Target, a DUF7674 domain-containing protein from Mucilaginibacter (possibly one domain of it): MSAWRKRAIECLPSLKKDFEDPQTSIYGVFMELLPVTVASHKSNNVAQLKKNYDFAEWCFRQKSENLWNAAGVSFYEHLGDKSETL

Starting design, an antibody Fv with a heavy-chain and a light-chain variable domain: VH: EVKLQESGGGLVQPGGSMKLSCVASGFTFSNAWLSWVRQSPEKGLEWVAEIQLQIFGGATHYAESVKGKFIISRDDSKSRLYLQMNSLRAEDTGIYYCVLLLTGPDQNTYWGQGTSVTVSS VL: DIQLTQSPAFMAASPGEKVTITCSVSSSDDTDEFHWYQQKSETSPKPWIYGASTLASGVPVRFSGSGSGTSYSLTISSMEAEDAATYYCQQEEIGPQTFGGGTKLEIK

This is the structural model for those sequences.
Amino acid sequence: MSAWRKRAIECLPSLKKDFEDPQTSIYGVFMELLPVTVASHKSNNVAQLKKNYDFAEWCFRQKSENLWNAAGVSFYEHLGDKSETL
Amino acid sequence: EVKLQESGGGLVQPGGSMKLSCVASGFTFSNAWLSWVRQSPEKGLEWVAEIQLQIFGGATHYAESVKGKFIISRDDSKSRLYLQMNSLRAEDTGIYYCVLLLTGPDQNTYWGQGTSVTVSS
Amino acid sequence: DIQLTQSPAFMAASPGEKVTITCSVSSSDDTDEFHWYQQKSETSPKPWIYGASTLASGVPVRFSGSGSGTSYSLTISSMEAEDAATYYCQQEEIGPQTFGGGTKLEIK
Repeated sequence: MSAWRKRAIECLPSLKKDFEDPQTSIYGVFMELLPVTVASHKSNNVAQLKKNYDFAEWCFRQKSENLWNAAGVSFYEHLGDKSETL
Repeated sequence: EVKLQESGGGLVQPGGSMKLSCVASGFTFSNAWLSWVRQSPEKGLEWVAEIQLQIFGGATHYAESVKGKFIISRDDSKSRLYLQMNSLRAEDTGIYYCVLLLTGPDQNTYWGQGTSVTVSS
Repeated sequence: DIQLTQSPAFMAASPGEKVTITCSVSSSDDTDEFHWYQQKSETSPKPWIYGASTLASGVPVRFSGSGSGTSYSLTISSMEAEDAATYYCQQEEIGPQTFGGGTKLEIK
């Protein structure tokens, strides 16, 4: 199992089956992660926020365009308007 | 520092059994994604099995060539990974590596030194 | 079953030459990640390039990786004696992980 799927499961264990689905792409992972991140900001869930941002940062630092671009367009761009509270 | 040491290899007759062990230190073992990979001159590198973290249910997956013959397991209290190998055949001959992934800021994949398994009459 | 075909199986290069090693994947539909390993005689394989193009820690910048879909390559911009090794490609999916047959690279 690929490293980004393993990391996604560590972020959101409740979605393990979705992240193990061959049809789930890294863009699909960020689509699931985004609403959880927004909710975690609203509830001040610092532990979940750290996991989600660490995963996105790891993807963004990869030279693989697929991972880097997914973190940028599917996560950071959408959070830019909503992440001011932390 | 991360350290991995395989043991339990050796000479075994066809149809025999053998249990490999990998002892690990320098990290929180229960956080590691663990696998076995083998290498032979004829087949090169072959993935054998993987086992997930216990907190995610400890799910196991096997290469088709070893399914029903090999059993991967982990004992987090002893920081050990195991491979029980049954019904061994000549094609199971090779060097067996303990391999782990630790998720962190960097890509952290570690390989042990390997233990040699020879299946021969 | 996904098959990885490395080319060439054996190659020799002089110091300073550009080296390109290729790996072809029989199907791209299920490939999540693609990696390269370096193995020297009597040692275990070392992670070398992961995610097709990201250098592992300590890997010299003369190495690069590229590719997508069914075609991947490892390039050494200027061959050095210490680069003599066997290089393996690997693909990862949900279940099976498959390695290429290896490319043995020697220094002339």

Every structure and every binding outcome described here was computed, and none was measured. Residues are numbered sequentially along each chain shown, not by an antibody scheme.

The site on the target was mostly helical. Helix residues A3, W4, K6, R7, I9, E10, K16, E20 and I26 lay on it, as did W58, E65, N66 and L67 further along the chain; loop residues M1, S2, P13, Q62, K63 and S64 completed it. It therefore mixed greasy patches with both positive and negative charges.

In the starting model, heavy-chain W33 (CDR-H1) packed on target M1, K6 and I9 and hydrogen-bonded to E10. In CDR-H2, E50 bonded to the backbone of M1, Q52 to K16 and E20, and F56 packed on I9, E10, P13 and K16. In CDR-H3, L101 packed on A3 and K6, T103 met R7 and E10, and the backbones of G104 and D106 bonded to R7. On the light-chain, D32 formed a salt bridge with R5, E33 held S2, A3 and W4, T54 bonded to the backbone of K63, and E92, E93 and I94 touched S2, M1 and R5, E20 and P22 respectively.

The first mutant carried two light-chain substitutions, E to I at position 33 (CDR-L1) and E to K at position 93 (CDR-L3). It was predicted to bind far worse, and the parent sequence stayed as it was. E33 had hydrogen-bonded to the backbone of target A3 and W4, and the backbone of E93 had paired with that of M1. The mutant had no dependable modelled pose. Isoleucine's side chain cannot hydrogen-bond, which may have contributed, but the two changes were not separated.

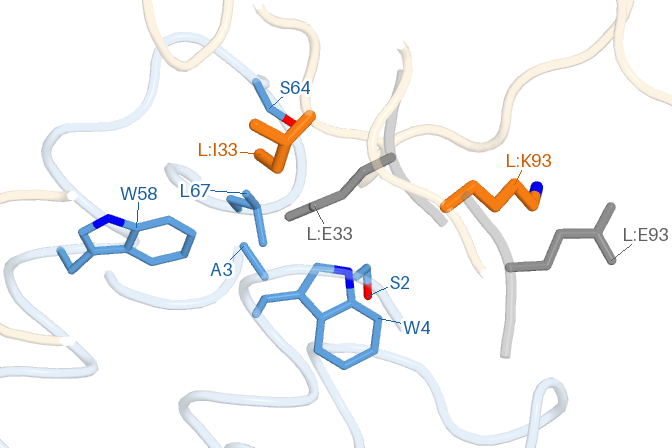
Light-chain E to I at position 33 and E to K at position 93, with old side chains gray, new ones orange and target residues S2, A3, W4, W58, S64 and L67 blue. Dashes in these pictures mark polar contacts in a single prediction; the text goes by what most predictions agree on, which may be fewer bonds.

Next came F to L at heavy-chain position 56 (CDR-H2) with D to P at light-chain position 32 (CDR-L1). This pair was predicted to leave binding about unchanged, so neither was kept. L56 still packed on target I9 and P13 but no longer on E10 or K16. P32 lost the contacts of D32 with S2, W4 and R5, as expected of a side chain without charge. Heavy-chain W33 gained packing on E10, while light-chain E93 and I94 lost contacts.

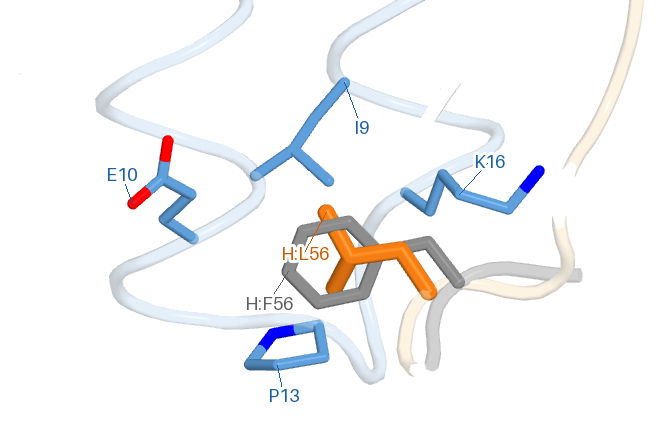
Heavy-chain F to L at position 56, near target I9, E10, P13 and K16.

F to L at heavy-chain position 56 was then paired with G to I at light-chain position 51 (CDR-L2). This mutant was predicted to bind better, and both substitutions entered the parent sequence. L56 again packed on target I9 and P13. G51 had only grazed S64, whereas I51 packed on W58, Q62 and L67. A larger, greasy side chain beside W58 and L67 probably helped, although the pair was judged together.

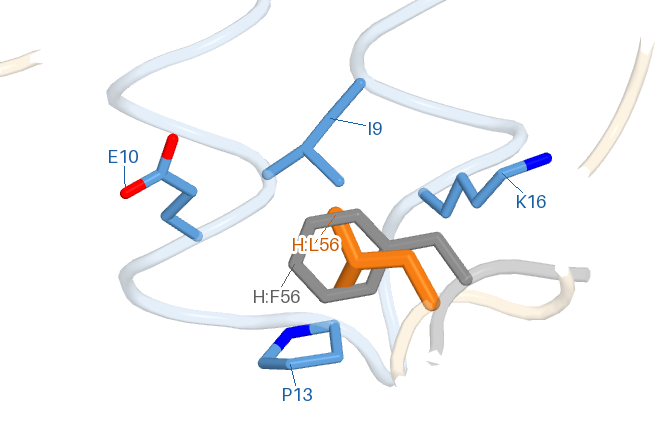
Heavy-chain F to L at position 56, with target I9, E10, P13 and K16.

On that parent, E to Y at heavy-chain position 50 (CDR-H2) and I to L at light-chain position 51 were predicted to weaken binding greatly. Both were dropped. E50 had by now only a glancing contact with target M1, and I51 was packed on W58, Q62 and L67. With no reliable pose for the mutant, the contacts could not show which substitution did the harm.

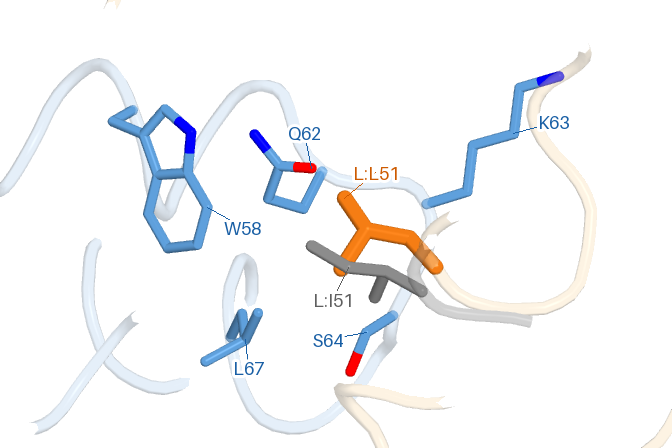
Light-chain I to L at position 51, laid onto the parent pose beside target W58, Q62, K63, S64 and L67.

The next mutant combined Q to S at heavy-chain position 52 (CDR-H2) with I to G at light-chain position 51. Binding was predicted to be far worse, and the parent sequence was retained. Q52 had hydrogen-bonded to target K16 and E20; I51 had covered W58, Q62 and L67. Glycine has no side chain with which to cover that patch, a plausible part of the loss, but the pose was too uncertain to apportion it.

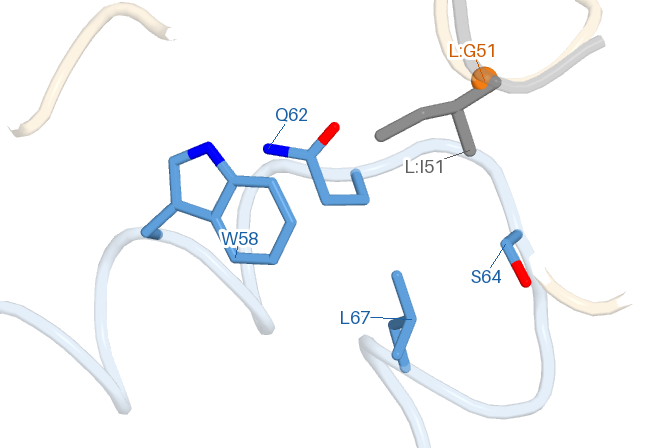
Light-chain I to G at position 51, with target W58, Q62, S64 and L67.

Q to S at heavy-chain position 52 was tried again, now with D to Y at heavy-chain position 106 (CDR-H3). It too was predicted to bind far worse and was set aside. Serine is shorter than glutamine and may not have spanned to target K16 and E20. D106 had bonded to R7 through its backbone, so its side chain was not the source of that contact. No trustworthy pose emerged to settle the matter.

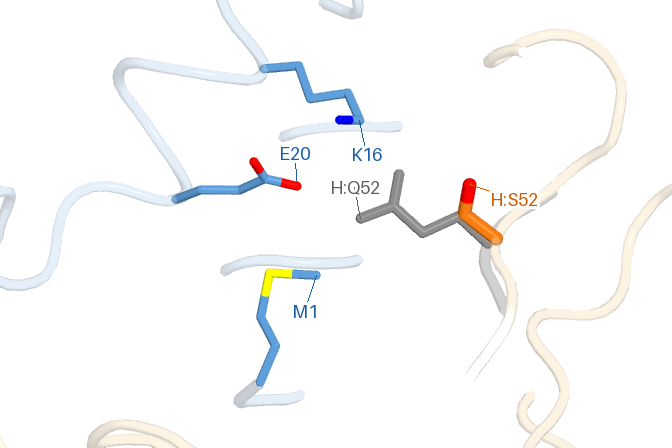
Heavy-chain Q to S at position 52, laid onto the parent pose near target M1, K16 and E20.

Two heavy-chain substitutions followed, W to R at position 33 (CDR-H1) and E to A at position 50. Together they were predicted to weaken binding severely, and the parent sequence did not change. W33 had packed on target M1, K6, I9 and E10 and hydrogen-bonded to E10; E50 was only marginally in contact with M1. Arginine would have brought a positive charge close to K6, a likely source of repulsion, though the mutant's pose was unresolved.

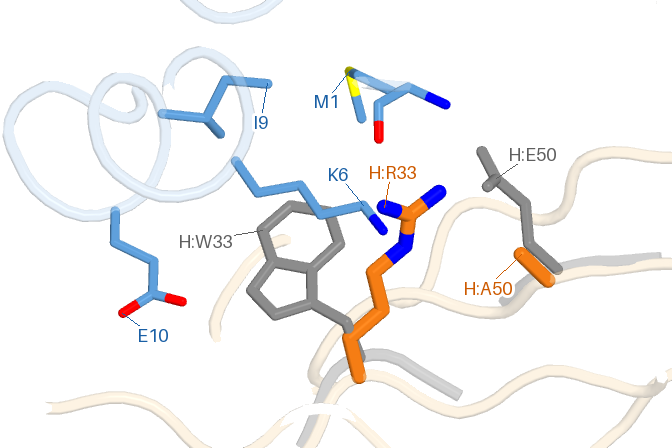
Heavy-chain W to R at position 33 and E to A at position 50, laid onto the parent pose near target M1, K6, I9 and E10.

Q to N at heavy-chain position 52 was joined to I to G at light-chain position 51. The mutant was predicted to bind far worse, and neither substitution was adopted. Asparagine keeps glutamine's amide but is shorter, which may have cost the hydrogen bonds to target K16 and E20. Glycine again removed the side chain facing W58, Q62 and L67. The model could not place this mutant with confidence, so the two effects stayed entangled.

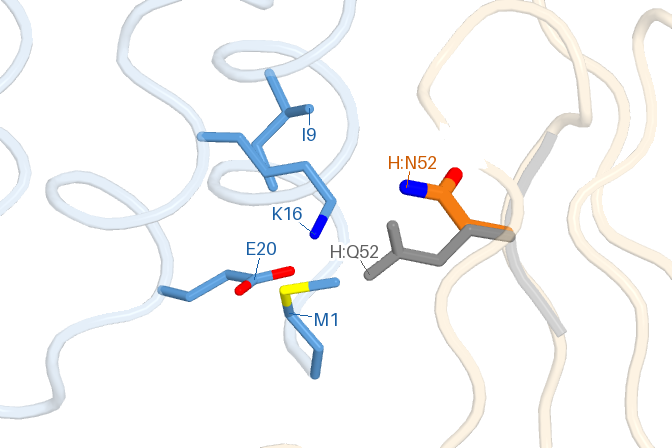
Heavy-chain Q to N at position 52, laid onto the parent pose near target M1, I9, K16 and E20.

L to Y at heavy-chain position 101 (CDR-H3) was made alone. It was predicted to weaken binding greatly, so L101 remained. That leucine had packed on target A3 and K6. Tyrosine is larger and carries a polar hydroxyl, and probably suited the space beside small A3 poorly. The mutant's own pose was not dependable enough to confirm this.

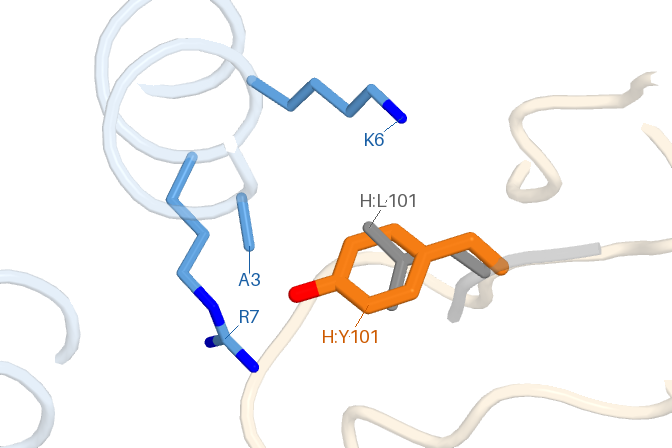
Heavy-chain L to Y at position 101, laid onto the parent pose near target A3, K6 and R7.

The neighboring residue was changed next, L to V at heavy-chain position 102. Predicted binding was essentially the same, and the parent sequence kept its leucine. L102 had made only slight contact with target R7, and V102 made no steady contact at all. That the swap mattered little fits a side chain at the margin of the interface. The backbone of heavy-chain P105 gained a hydrogen bond to R61, without a clear benefit.

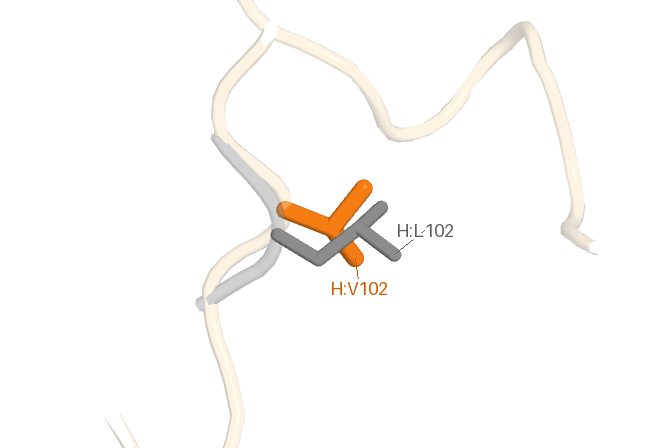
Heavy-chain L to V at position 102, where no target residue is close enough to be drawn.

L to N at heavy-chain position 53 (CDR-H2), a single substitution, was predicted to bind worse and was not kept. L53 had merely brushed target E10, while N53 hydrogen-bonded to it. Light-chain E93 also gained a backbone pairing with S2. The modelled contacts thus improved while the prediction fell, and they do not explain the result.

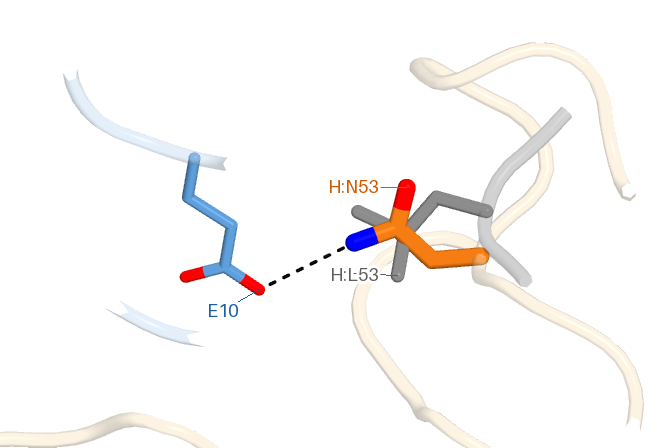
Heavy-chain L to N at position 53, beside target E10.

L to W at heavy-chain position 56, also alone, was predicted to weaken binding, and L56 was retained. The leucine had packed on target I9 and P13; tryptophan packed on both and on E10 and K16 as well. Wider contact did not bring stronger predicted binding. The indole's bulk may have carried a cost, but the contacts do not reveal one.

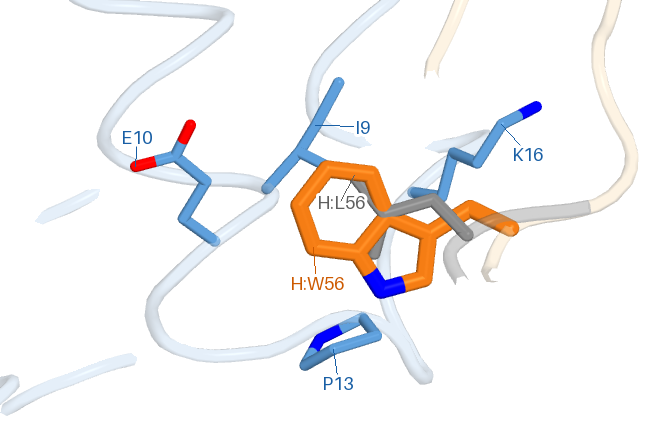
Heavy-chain L to W at position 56, with target I9, E10, P13 and K16.

The following mutant had G to D at heavy-chain position 104 (CDR-H3) and E to L at light-chain position 92 (CDR-L3). It was predicted to bind worse, and the parent sequence stood. The backbone of G104 had hydrogen-bonded to target R7, a contact D104 lost. L92 still packed on S2 but lost the backbone pairing E92 had made there. Heavy-chain W33 also lost M1, and light-chain I51 lost L67. These losses agree with the outcome without assigning it to either substitution.

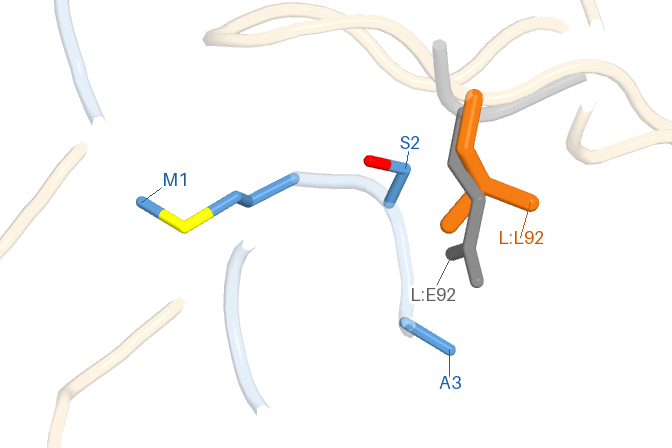
Light-chain E to L at position 92, near target M1, S2 and A3.

L to F at heavy-chain position 56 was combined with E to W at light-chain position 92. Binding was predicted to be far worse, and both were rejected. L56 had packed on target I9 and P13, and E92 on S2, with a backbone pairing. Phenylalanine had occupied position 56 in the starting design, so it was not incompatible with the site in every context. The uncertain pose left the cause open.

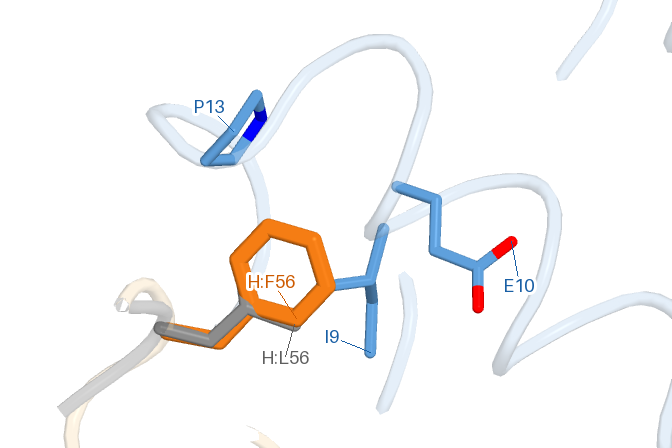
Heavy-chain L to F at position 56, with target I9, E10 and P13.

E to M at light-chain position 93 was tested by itself. It was predicted to strengthen binding, and M93 joined the parent sequence. E93 had formed a salt bridge with target R5; M93 gave that up for light contact with M1 and S2. On contacts alone this looks like a loss, so they do not account for the gain.

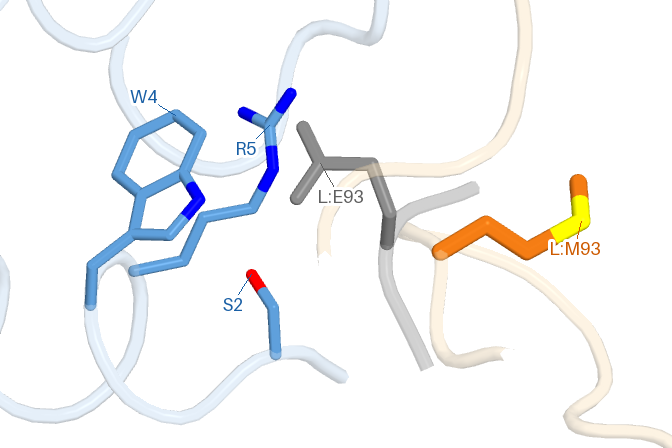
Light-chain E to M at position 93, near target S2, W4 and R5.

Q to D at heavy-chain position 52 was then paired with S to Y at light-chain position 53 (CDR-L2). The mutant was predicted to bind better, and both substitutions were carried forward. D52 exchanged hydrogen bonds to target K16 and E20 for a salt bridge with K16, despite sitting near the like charge of E20. Y53 packed on K63 and S64, which S53 had scarcely reached. Elsewhere, heavy-chain E50 gained a salt bridge with K6, L53 packed on E10 and light-chain D32 bonded to S64, while heavy-chain L101 lost K6. Opposite charges probably helped, but the pair's shares are unknown.

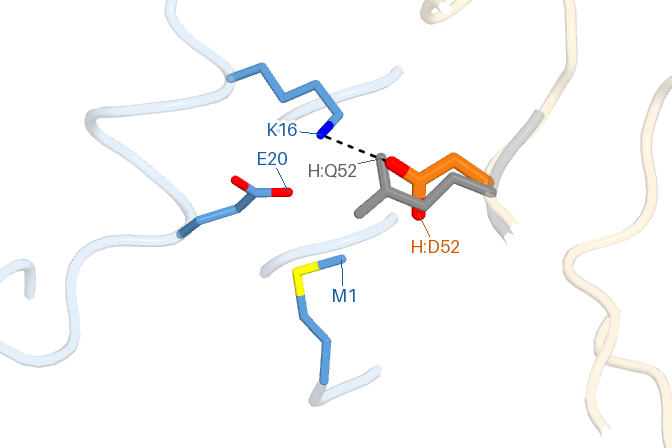
Heavy-chain Q to D at position 52, with target M1, K16 and E20.

L to F at heavy-chain position 101 and Y to H at light-chain position 53 were made together. They were predicted to weaken binding, and the parent sequence was left intact. L101 had packed on target A3, but F101 only skimmed K6. H53 kept packing on K63 and lost S64, perhaps because its ring is smaller than tyrosine's. The backbone bond from heavy-chain D106 to R7 also disappeared.

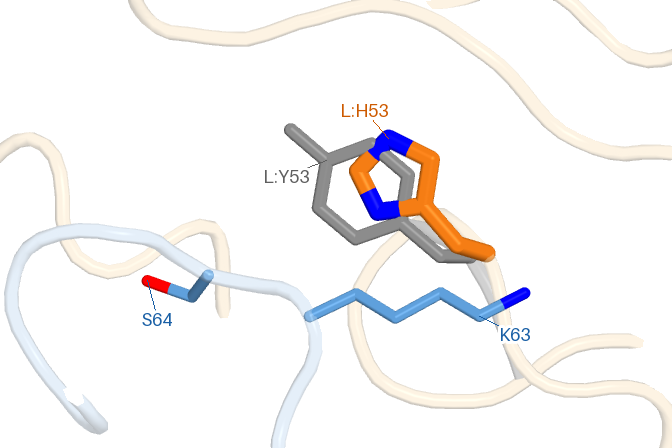
Light-chain Y to H at position 53, beside target K63 and S64.

The overall best was therefore the parent sequence carrying L56 and D52 on the heavy-chain and I51, M93 and Y53 on the light-chain. It was predicted to bind far better than the starting design, with moderate confidence in its modelled interface: VH: EVKLQESGGGLVQPGGSMKLSCVASGFTFSNAWLSWVRQSPEKGLEWVAEIDLQILGGATHYAESVKGKFIISRDDSKSRLYLQMNSLRAEDTGIYYCVLLLTGPDQNTYWGQGTSVTVSS VL: DIQLTQSPAFMAASPGEKVTITCSVSSSDDTDEFHWYQQKSETSPKPWIYIAYTLASGVPVRFSGSGSGTSYSLTISSMEAEDAATYYCQQEMIGPQTFGGGTKLEIK

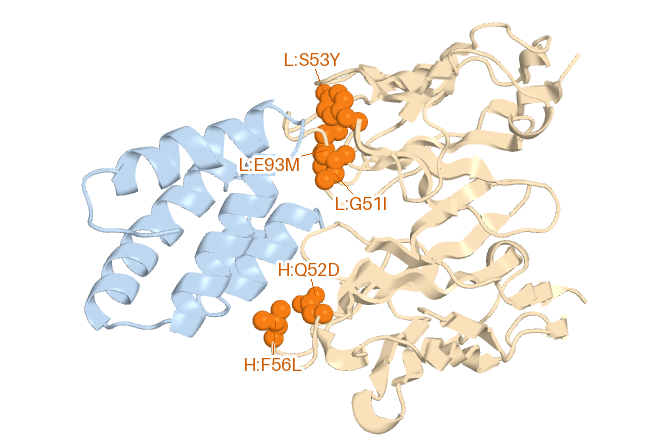
The whole final complex, with the target pale blue, the binder pale orange and the side chains that differ from the start shown as orange spheres.

For this target, the predictions favor a binder that matches charge at a few points and places compact, greasy side chains between them. At heavy-chain position 52, an acid facing K16 was favored over glutamine, serine or asparagine, although each replacement was tried with a partner. E50, facing K6, and W33, against M1, K6 and E10, are best left in place; their replacements fared badly, but never singly.

Leucine is the safest choice at heavy-chain position 101, beside A3: tyrosine alone was strongly disfavored, and phenylalanine did poorly in a pair. Leucine also suits position 56, against I9 and P13, where tryptophan alone was worse. L53 was better than asparagine, even though asparagine gained a hydrogen bond. Position 102 matters little. In CDR-H3, T103 meets R7 and E10, and G104 and D106 reach R7 through their backbones, contacts worth protecting.

On the light-chain, the predictions favor a branched, greasy residue at position 51 against W58, and a tyrosine at position 53 over K63 and S64, both with the doubt that attaches to paired substitutions. E33 should probably stay, since it holds the backbone of A3 and W4. Methionine at position 93 was favored on its own, for reasons the contacts leave unclear.

What to avoid is positive charge near K6, an empty position 51, and extra bulk at heavy-chain positions 56 and 101. Nor should added contacts be taken as proof of progress: N53 and W56 both gained them, and both were predicted to bind worse.